A glutamate on one of the target's helices lay at the centre of the binding site, surrounded by positively charged side chains from the starting antibody. The target was an archaeal EthD domain-containing protein, and the binder was an Fv, the paired variable domains of a heavy and a light chain. Nothing here was measured in an experiment: all structures and effects on binding were computational predictions.

Target sequence: MVKLVLLKKPREGVSRDELIDYLRTVHGPHNSQLPGVDYTLSVQVDPAEEDAIPEDREHYDSSGTVPVDPADTRYDTLEIHEFDSIDDLIAAHSTDHSEEAEQGLHDVIDFEDEIAFVVRDEQLEG

Starting Fv: VH: QVQLQQSGAELVKPGASVKLSCKASGYTPILSRMNWVRQRPEQGLEWIGWIVLGADYTQYNEKFKGKATLTTDTSSSTAYMQLSRLTSEDSAVYFCARRFWRQPNGYWGQGTLVTVSA VL: DIVMTQSPATLSVTPGDRVSLSCRASQSVKGYLHWYQQKSHESPRLLIKYADERASGIPSRFSGSGSGSDFTLSINSVEPEDVGVYYCQNSRGQLKTFGAGTKLELK

Structure prediction before any mutation:
Amino acid sequence: MVKLVLLKKPREGVSRDELIDYLRTVHGPHNSQLPGVDYTLSVQVDPAEEDAIPEDREHYDSSGTVPVDPADTRYDTLEIHEFDSIDDLIAAHSTDHSEEAEQGLHDVIDFEDEIAFVVRDEQLEG
Amino acid sequence: QVQLQQSGAELVKPGASVKLSCKASGYTPILSRMNWVRQRPEQGLEWIGWIVLGADYTQYNEKFKGKATLTTDTSSSTAYMQLSRLTSEDSAVYFCARRFWRQPNGYWGQGTLVTVSA
Amino acid sequence: DIVMTQSPATLSVTPGDRVSLSCRASQSVKGYLHWYQQKSHESPRLLIKYADERASGIPSRFSGSGSGSDFTLSINSVEPEDVGVYYCQNSRGQLKTFGAGTKLELK
Repeated sequence: MVKLVLLKKPREGVSRDELIDYLRTVHGPHNSQLPGVDYTLSVQVDPAEEDAIPEDREHYDSSGTVPVDPADTRYDTLEIHEFDSIDDLIAAHSTDHSEEAEQGLHDVIDFEDEIAFVVRDEQLEG
Repeated sequence: QVQLQQSGAELVKPGASVKLSCKASGYTPILSRMNWVRQRPEQGLEWIGWIVLGADYTQYNEKFKGKATLTTDTSSSTAYMQLSRLTSEDSAVYFCARRFWRQPNGYWGQGTLVTVSA
Repeated sequence: DIVMTQSPATLSVTPGDRVSLSCRASQSVKGYLHWYQQKSHESPRLLIKYADERASGIPSRFSGSGSGSDFTLSINSVEPEDVGVYYCQNSRGQLKTFGAGTKLELK
């Protein structure tokens, strides 16, 4: 089992909310149809949202001391494309479906800013 | 600096086959594609096809189906193109070009001259 | 199959001229079109990506515009080193076809 991990931030002139909306409504649904994929979209927690940081943690400074501060991380979203094998991952990303999704994405991110890598989970014993 | 090294020039007879190589130096990101391009004397660029480096996933220009066969060797990050049943119309320079992640072809090989002469 | 048509086939210029090269696609390629420069006896070089973004190291006198089916490469003030052939390439979908090229030469 392997996972393609993708970190994104908006291109110049695109807001965080515009990127997230595009991923939720266009890119994510498109990628969820890749052959053999289990697709997950994660959105970086915005500390300014009422339910993001509990009230009993008032000592947390979102500007510099807690790693979940969006201003400090430079990336707003994480996506996982999970597959049974590396061969399945390669096959799914070699389709016409994948080509169309990739090209539509250029409108909301600069591809030079995207970070992508492949991982395998290790289950650790407690 | 040079990241794509192509095999040397070929002088062959009509009807023969030739196998050209293009070796990518250094690390090859997963999902990298090698494109092949023909340029006949005093003519423009013709896209032949691409292959995923380390896999057998290919796409061909319909014009070159049956003429070109693309393969790869994962252990050496090398792409190959076999040209079959050569005629004088196949005399050309053949380039390889690698697509980096989501970018157009940013790196080109130096080209391989193929001359088909009776 | 998307056919890329470039015009003119040859453009004779004087250094300092402002020039425009045309590329038309038989079907919409949206913004997924690239421009390459090939100087005599050299490999092609990526010039403009995605219709209007200069590739790394490309001088600011080069610019691209257009979307859909009609694209233009502009050279604001031609320099003698710009002599060569310019190709557009479709990048929409899996077929990556080139236009026939426009040769830029000095008068």

Residues are numbered sequentially along each chain, without an antibody numbering scheme. The central glutamate was target Glu99, which formed salt bridges with heavy-chain Arg33, heavy-chain Arg99 and light-chain Lys96. On one side, the heavy chain covered a largely nonpolar patch around target Ile90. On the other, the light chain reached toward target Arg11 and Glu112. Each round altered the best design so far, called the reference, and was compared with it. Substitutions were carried forward only when predicted binding improved.

In round 1, the Fv carrying heavy-chain Y57S was essentially unchanged in predicted binding. The tyrosine, in CDR-H2, had rested against target Ile90, Ala91 and Ser94, whereas the small serine only grazed Ser94. The ring's packing apparently contributed little, a reminder that a visible contact can be dispensable. The starting design remained the reference.

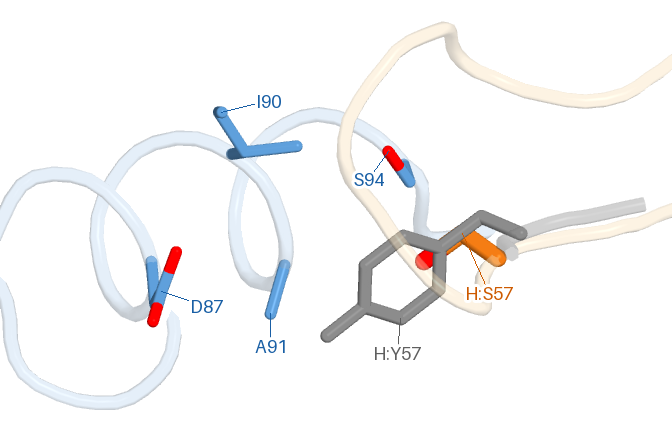
Heavy-chain Y57S beside target Ile90, Ala91 and Ser94, with the old side chain in gray, the new one in orange and target residues in blue. The close-ups each come from a single predicted structure, whose polar contacts are dashed; some don't hold up in repeat predictions, and the text doesn't count them.

Round 2 examined heavy-chain L31M, W50Y and Y57L together, and the result was a predicted loss relative to the reference. In CDR-H1, Met31 kept the leucine's contacts with target Leu89 and His93 but lost Ile90. Leu57 only brushed target Ala91 and Ser94, and Tyr50 traded a marginal contact with target Ser94 for one with Glu99. Heavy-chain Ile30 also left target Ile86. Thinner coverage of the nonpolar patch may explain the loss, though no single substitution could be blamed.

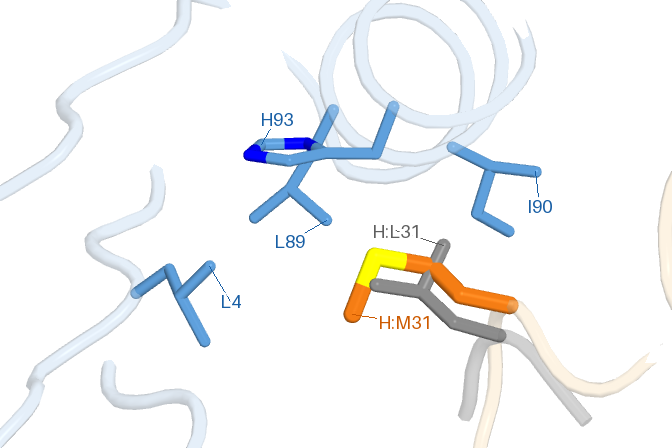
Heavy-chain L31M with target Leu4, Leu89, Ile90 and His93.

Given heavy-chain L31M and R33G with light-chain S91R, the round 3 variant was expected to fall far short of the reference. No reliable binding geometry emerged. Glycine could not preserve the salt bridge from Arg33 to target Glu99, Leu31 had sat on the nonpolar patch, and a long arginine replaced a CDR-L3 serine that had no consistent target contact. Any of these could have contributed.

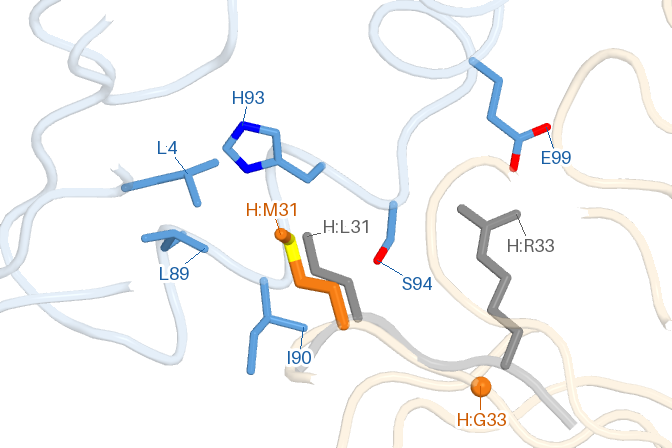
Heavy-chain L31M and R33G near target Leu89, Ile90, His93 and Glu99.

The round 4 variant, with heavy-chain V52L and R102Q and light-chain Y50R, was a far weaker binder by prediction. It too could not be placed on the target with confidence. Val52 had been peripheral, but Arg102 in CDR-H3 had lain against target Glu102 and Phe111 and paired with Glu114, while Tyr50 in CDR-L2 had contacted target His106 and Phe111. Disturbing both partners of Phe111 at once was a plausible cause.

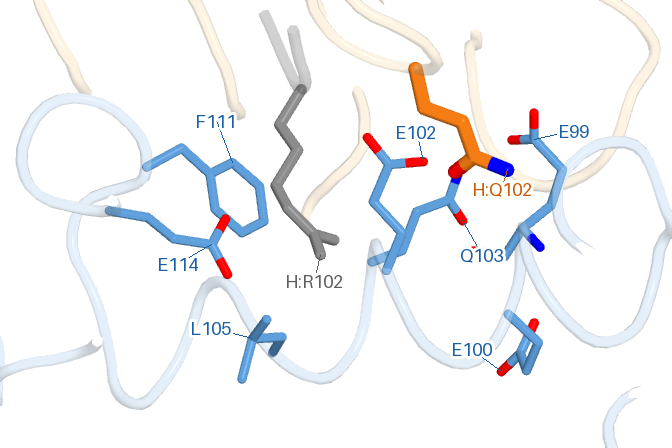
Heavy-chain R102Q, laid onto the earlier design's pose, with target Glu102, Phe111 and Glu114.

Carrying light-chain Y32S, the Fv of round 5 improved in predicted binding. The CDR-L1 tyrosine had leaned on target Gln103 and hydrogen-bonded to the backbone of Gln103 and Gly104. Serine kept a hydrogen bond to Gln103 with much less bulk. Nearby, light-chain Tyr50 gained a hydrogen bond to target Glu102 and light-chain Lys49 a salt bridge to target Asp110, although light-chain Glu53 lost its bond to target His106. Removing the ring may have let the light chain settle more favorably. This variant became the reference.

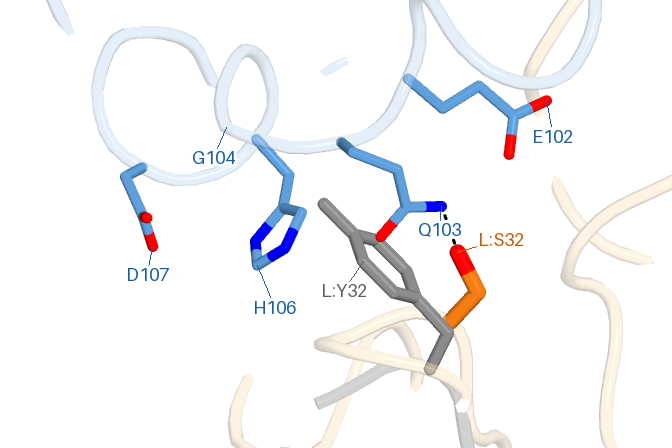
Light-chain Y32S beside target Glu102, Gln103 and Gly104.

For heavy-chain P29F in round 6, the computed result was near parity with the reference. The CDR-H1 proline had made no lasting contact, and phenylalanine reached target Ala116 on a strand. However, neighboring heavy-chain Ile30 lost its packing on target Val118, so one nonpolar contact seemed merely to replace another. Proline was retained.

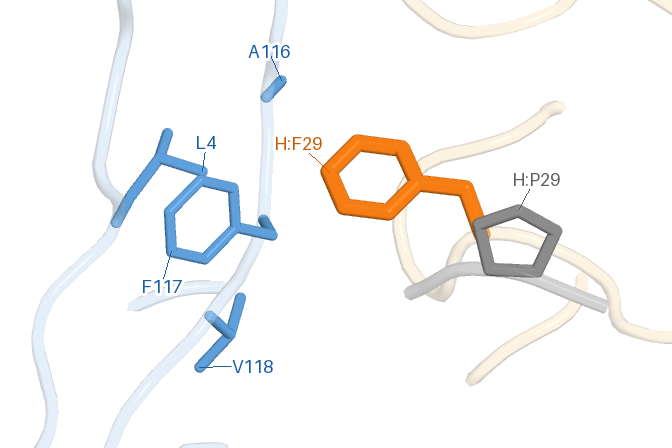
Heavy-chain P29F near target Ala116 and Val118.

Given heavy-chain W101H with light-chain R92G and Q94E, the round 7 variant was expected to bind far less well than the reference. Its position on the target was uncertain. The CDR-H3 tryptophan had packed against target Leu4, Leu6 and His93 and hydrogen-bonded to Glu114. In CDR-L3, Arg92 had paired with target Glu100, and Gln94 had hydrogen-bonded to target Asp96 and the Ser94 backbone. The substitutions shrank a ring, removed a positive charge and added a negative one near an acidic surface, and their effects could not be separated.

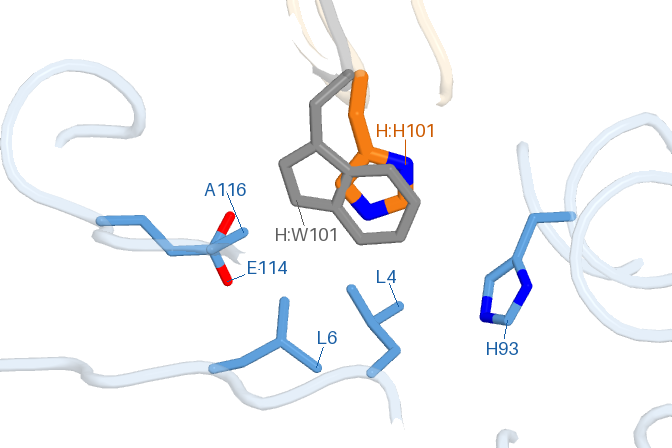
Heavy-chain W101H with target Leu4, Leu6, His93 and Glu114.

Set against the reference, the heavy-chain W50Y variant of round 8 was a weaker binder in the model. Tyrosine formed a hydrogen bond to target Glu99, where tryptophan had only skimmed Ser94. Yet heavy-chain Tyr57 came away from target Ile90 and Ala91, and light-chain Lys49 lost its salt bridge to target Asp110. The tryptophan may have supported the arrangement of the surrounding loops, which a new hydrogen bond did not make up for.

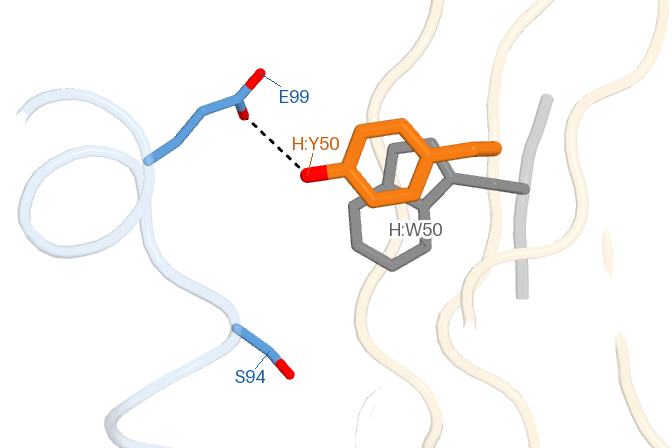
Heavy-chain W50Y near target Ser94 and Glu99.

With heavy-chain R102M and light-chain S32R and G93K, the Fv of round 9 was greatly impaired in predicted binding. No dependable complex was obtained. Arg102 had been lying against target Glu102 and Phe111, Ser32 had bonded to target Gln103, and Gly93 had sat just within reach of target Asp96 and Glu99. Although the added light-chain charges complemented the acidic helix in principle, long side chains may not have fitted at these positions. The loss of the heavy-chain arginine was another possible cause.

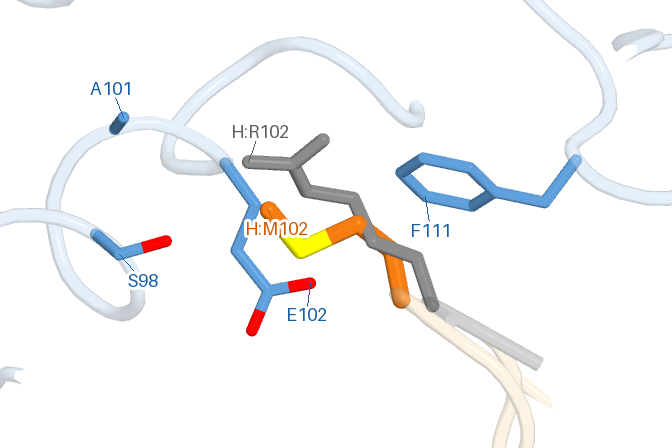
Heavy-chain R102M with target Ser98, Ala101, Glu102 and Phe111.

Round 10 examined heavy-chain W101R alone, and the result was a large predicted loss. This variant also lacked a trustworthy bound structure. Tryptophan had offered a broad nonpolar face to target Leu4, Leu6 and His93, along with a hydrogen bond donor for Glu114. Arginine could in principle pair with that glutamate, but its charge was probably a poor match for the leucines.

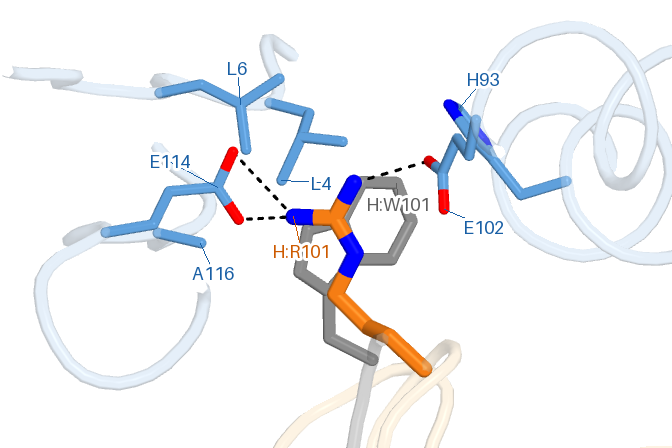
Heavy-chain W101R among target Leu4, Leu6, His93 and Glu114.

Given light-chain S91G, the round 11 variant was expected to roughly equal the reference. Serine had made only glancing contact with target Glu99 and Glu102, and glycine stayed near Glu99. Light-chain Lys49 lost its salt bridge to target Asp110 and some packing nearby disappeared, without evident cost. The serine side chain seemed to matter little, but it stayed in the reference.

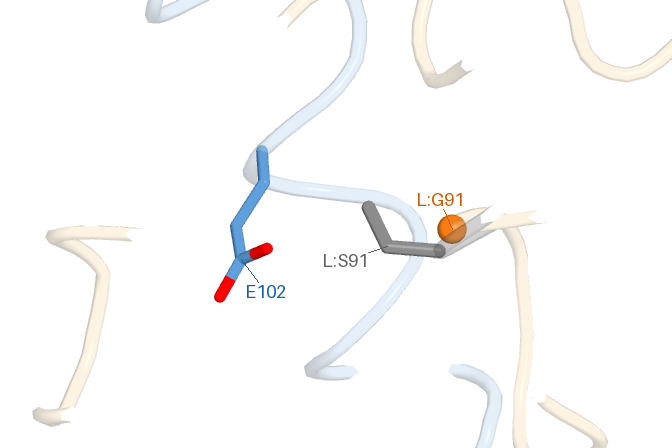
Light-chain S91G near target Glu102.

The light-chain A55K variant of round 12 was predicted to be a stronger binder than the reference. The CDR-L2 alanine had no persistent target contact, whereas lysine reached a salt bridge with target Glu112. The backbone of light-chain Ser56 gained a hydrogen bond to the same glutamate, and heavy-chain Gln103 now packed against target Phe111 and bonded to its backbone. An unused position had acquired a complementary charge, which probably helped secure this target loop. The variant became the reference, carrying light-chain Y32S and A55K.

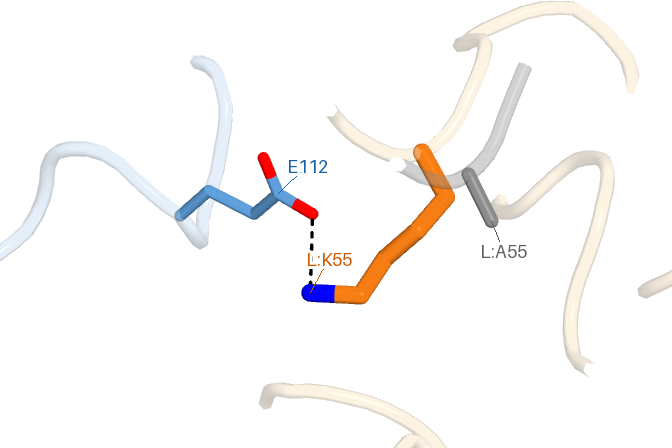
Light-chain A55K beside target Glu112.

Carrying heavy-chain R102G, the Fv of round 13 was severely impaired in computed binding. Arginine had hydrogen-bonded to the backbone of target Ser98 and packed against Glu102 and Phe111, which glycine scarcely reached. Heavy-chain Trp101 picked up contacts with those last two residues but abandoned target Leu4 and Leu6. The arginine thus appeared both to fill space and to keep its neighbor in place, and glycine's flexibility may have added to the cost.

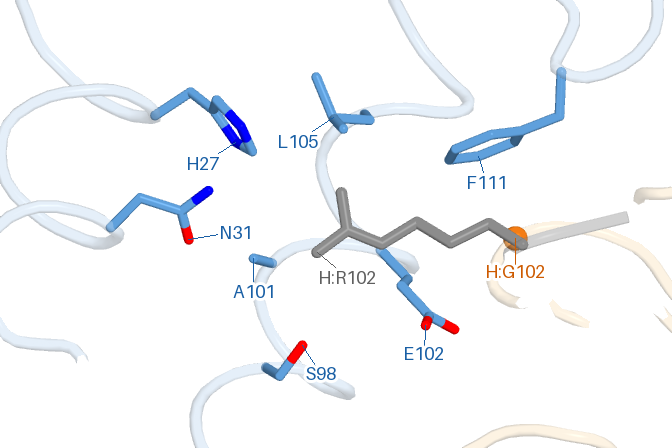
Heavy-chain R102G with target Ser98, Glu102 and Phe111.

For light-chain Y50N in round 14, the predicted result was a large loss relative to the reference. Tyrosine had spanned target Glu102, His106 and Phe111 while hydrogen-bonding to Glu102. Asparagine retained only the His106 contact, and heavy-chain Gln103 lost its hold on target Phe111. Hydrogen-bonding ability alone was apparently insufficient without the reach and flat surface of the ring.

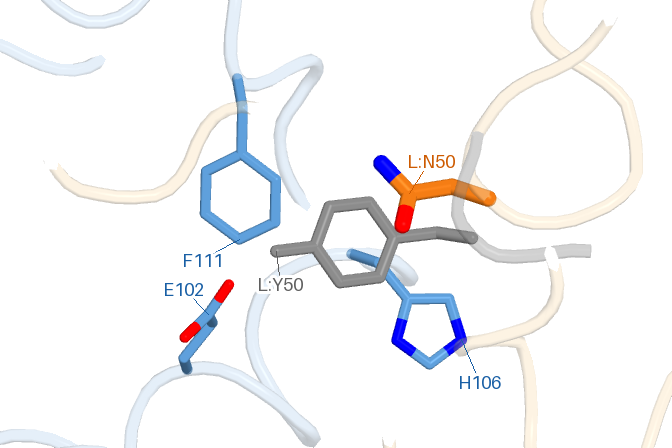
Light-chain Y50N with target Glu102, His106 and Phe111.

Given heavy-chain R33N, the round 15 variant was expected to fall well below the reference, by a wide margin. Arginine had combined a salt bridge to target Glu99 with a hydrogen bond to the His93 backbone, and the shorter, neutral asparagine kept neither. CDR-H3 also rearranged, with heavy-chain Arg102 leaving target Ser98 and approaching the like charge of target Lys8. This suggested that Arg33 helped position the wider interface.

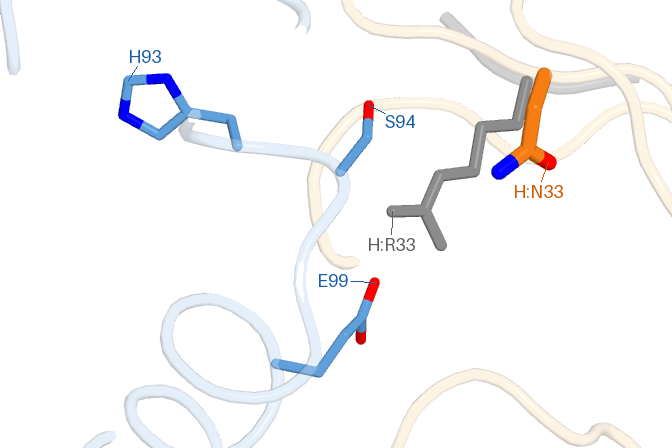
Heavy-chain R33N near target His93, Ser94 and Glu99.

In round 16, the light-chain G93K variant was a weaker binder than the reference by prediction. Glycine had been close to target Glu99, yet lysine found no stable partner. Small contacts appeared elsewhere, but heavy-chain Leu31 and Phe100 lost their packing on target Leu4 and Ala116, respectively. The contacts gave no clear cause, though CDR-L3 may have needed glycine's backbone freedom.

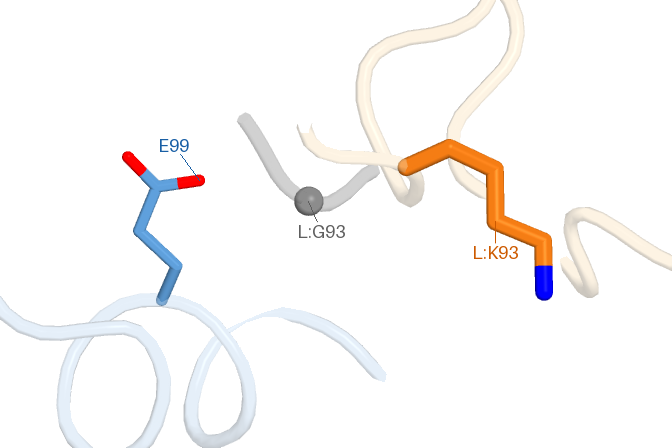
Light-chain G93K near target Glu99.

Carrying light-chain E53D, S56N and K96N, the Fv of round 17 improved in predicted binding. In CDR-L2, Asp53 still touched target Arg11 but lost the salt bridge, and it remained near the like-charged target Asp110. Asn56 preserved the serine's hydrogen bonds to target Glu112 and added packing against it. In CDR-L3, Asn96 gave up the salt bridge to target Glu99, while light-chain Gln94 gained packing on target Thr95 and Glu99. Closer fit may have outweighed the lost ion pairs, but no substitution could be credited individually. All three were carried forward.

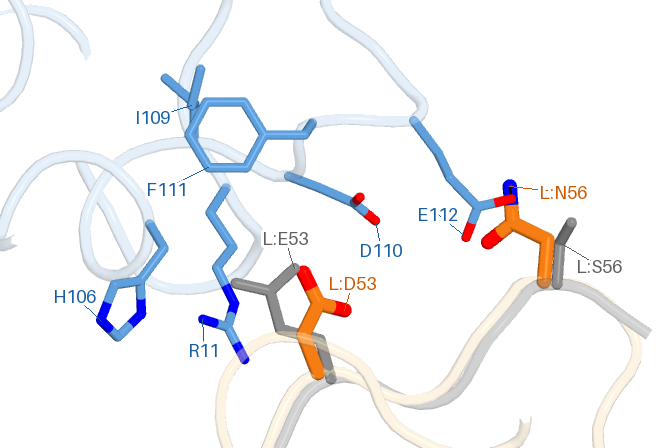
Light-chain E53D and S56N with target Arg11, Asp110 and Glu112.

This variant was the best design overall, with a confidently modelled interface and far better predicted binding than the start. It carried light-chain Y32S, E53D, A55K, S56N and K96N, and its heavy chain was unchanged.

Final Fv: VH: QVQLQQSGAELVKPGASVKLSCKASGYTPILSRMNWVRQRPEQGLEWIGWIVLGADYTQYNEKFKGKATLTTDTSSSTAYMQLSRLTSEDSAVYFCARRFWRQPNGYWGQGTLVTVSA VL: DIVMTQSPATLSVTPGDRVSLSCRASQSVKGSLHWYQQKSHESPRLLIKYADDRKNGIPSRFSGSGSGSDFTLSINSVEPEDVGVYYCQNSRGQLNTFGAGTKLELK

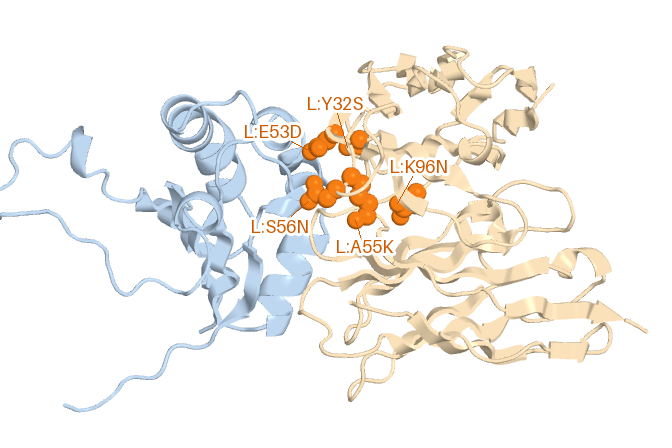
The final complex, with the target in pale blue, the binder in pale orange and side chains that differ from the start as orange spheres.

Taken together, the predictions favored a binder anchored by large side chains matched to their surroundings. These were tryptophan at heavy-chain 101 against target Leu4, Leu6 and His93, arginine at heavy-chain 33 for target Glu99, and arginine at heavy-chain 102 with tyrosine at light-chain 50 around target Phe111. Nonpolar heavy-chain Ile30 and Leu31 covered the patch around target Ile90, although neither was varied alone. At the edges, the predictions favored a small polar residue at light-chain 32 beside target Gln103 and a lysine at light-chain 55 for target Glu112. Heavy-chain 29 and 57 and light-chain 91 tolerated the single substitutions tried.

The predictions argued against shortening the anchors, putting a charge in place of heavy-chain Trp101, or exchanging heavy-chain Trp50 for tyrosine. They also argued against adding positive charge merely because the surface was acidic. Lysine was favored at light-chain 55, where it reached a partner, disfavored at light-chain 93, where it found none, and dispensable at light-chain 96 in the combination tested, where heavy-chain arginines already served target Glu99.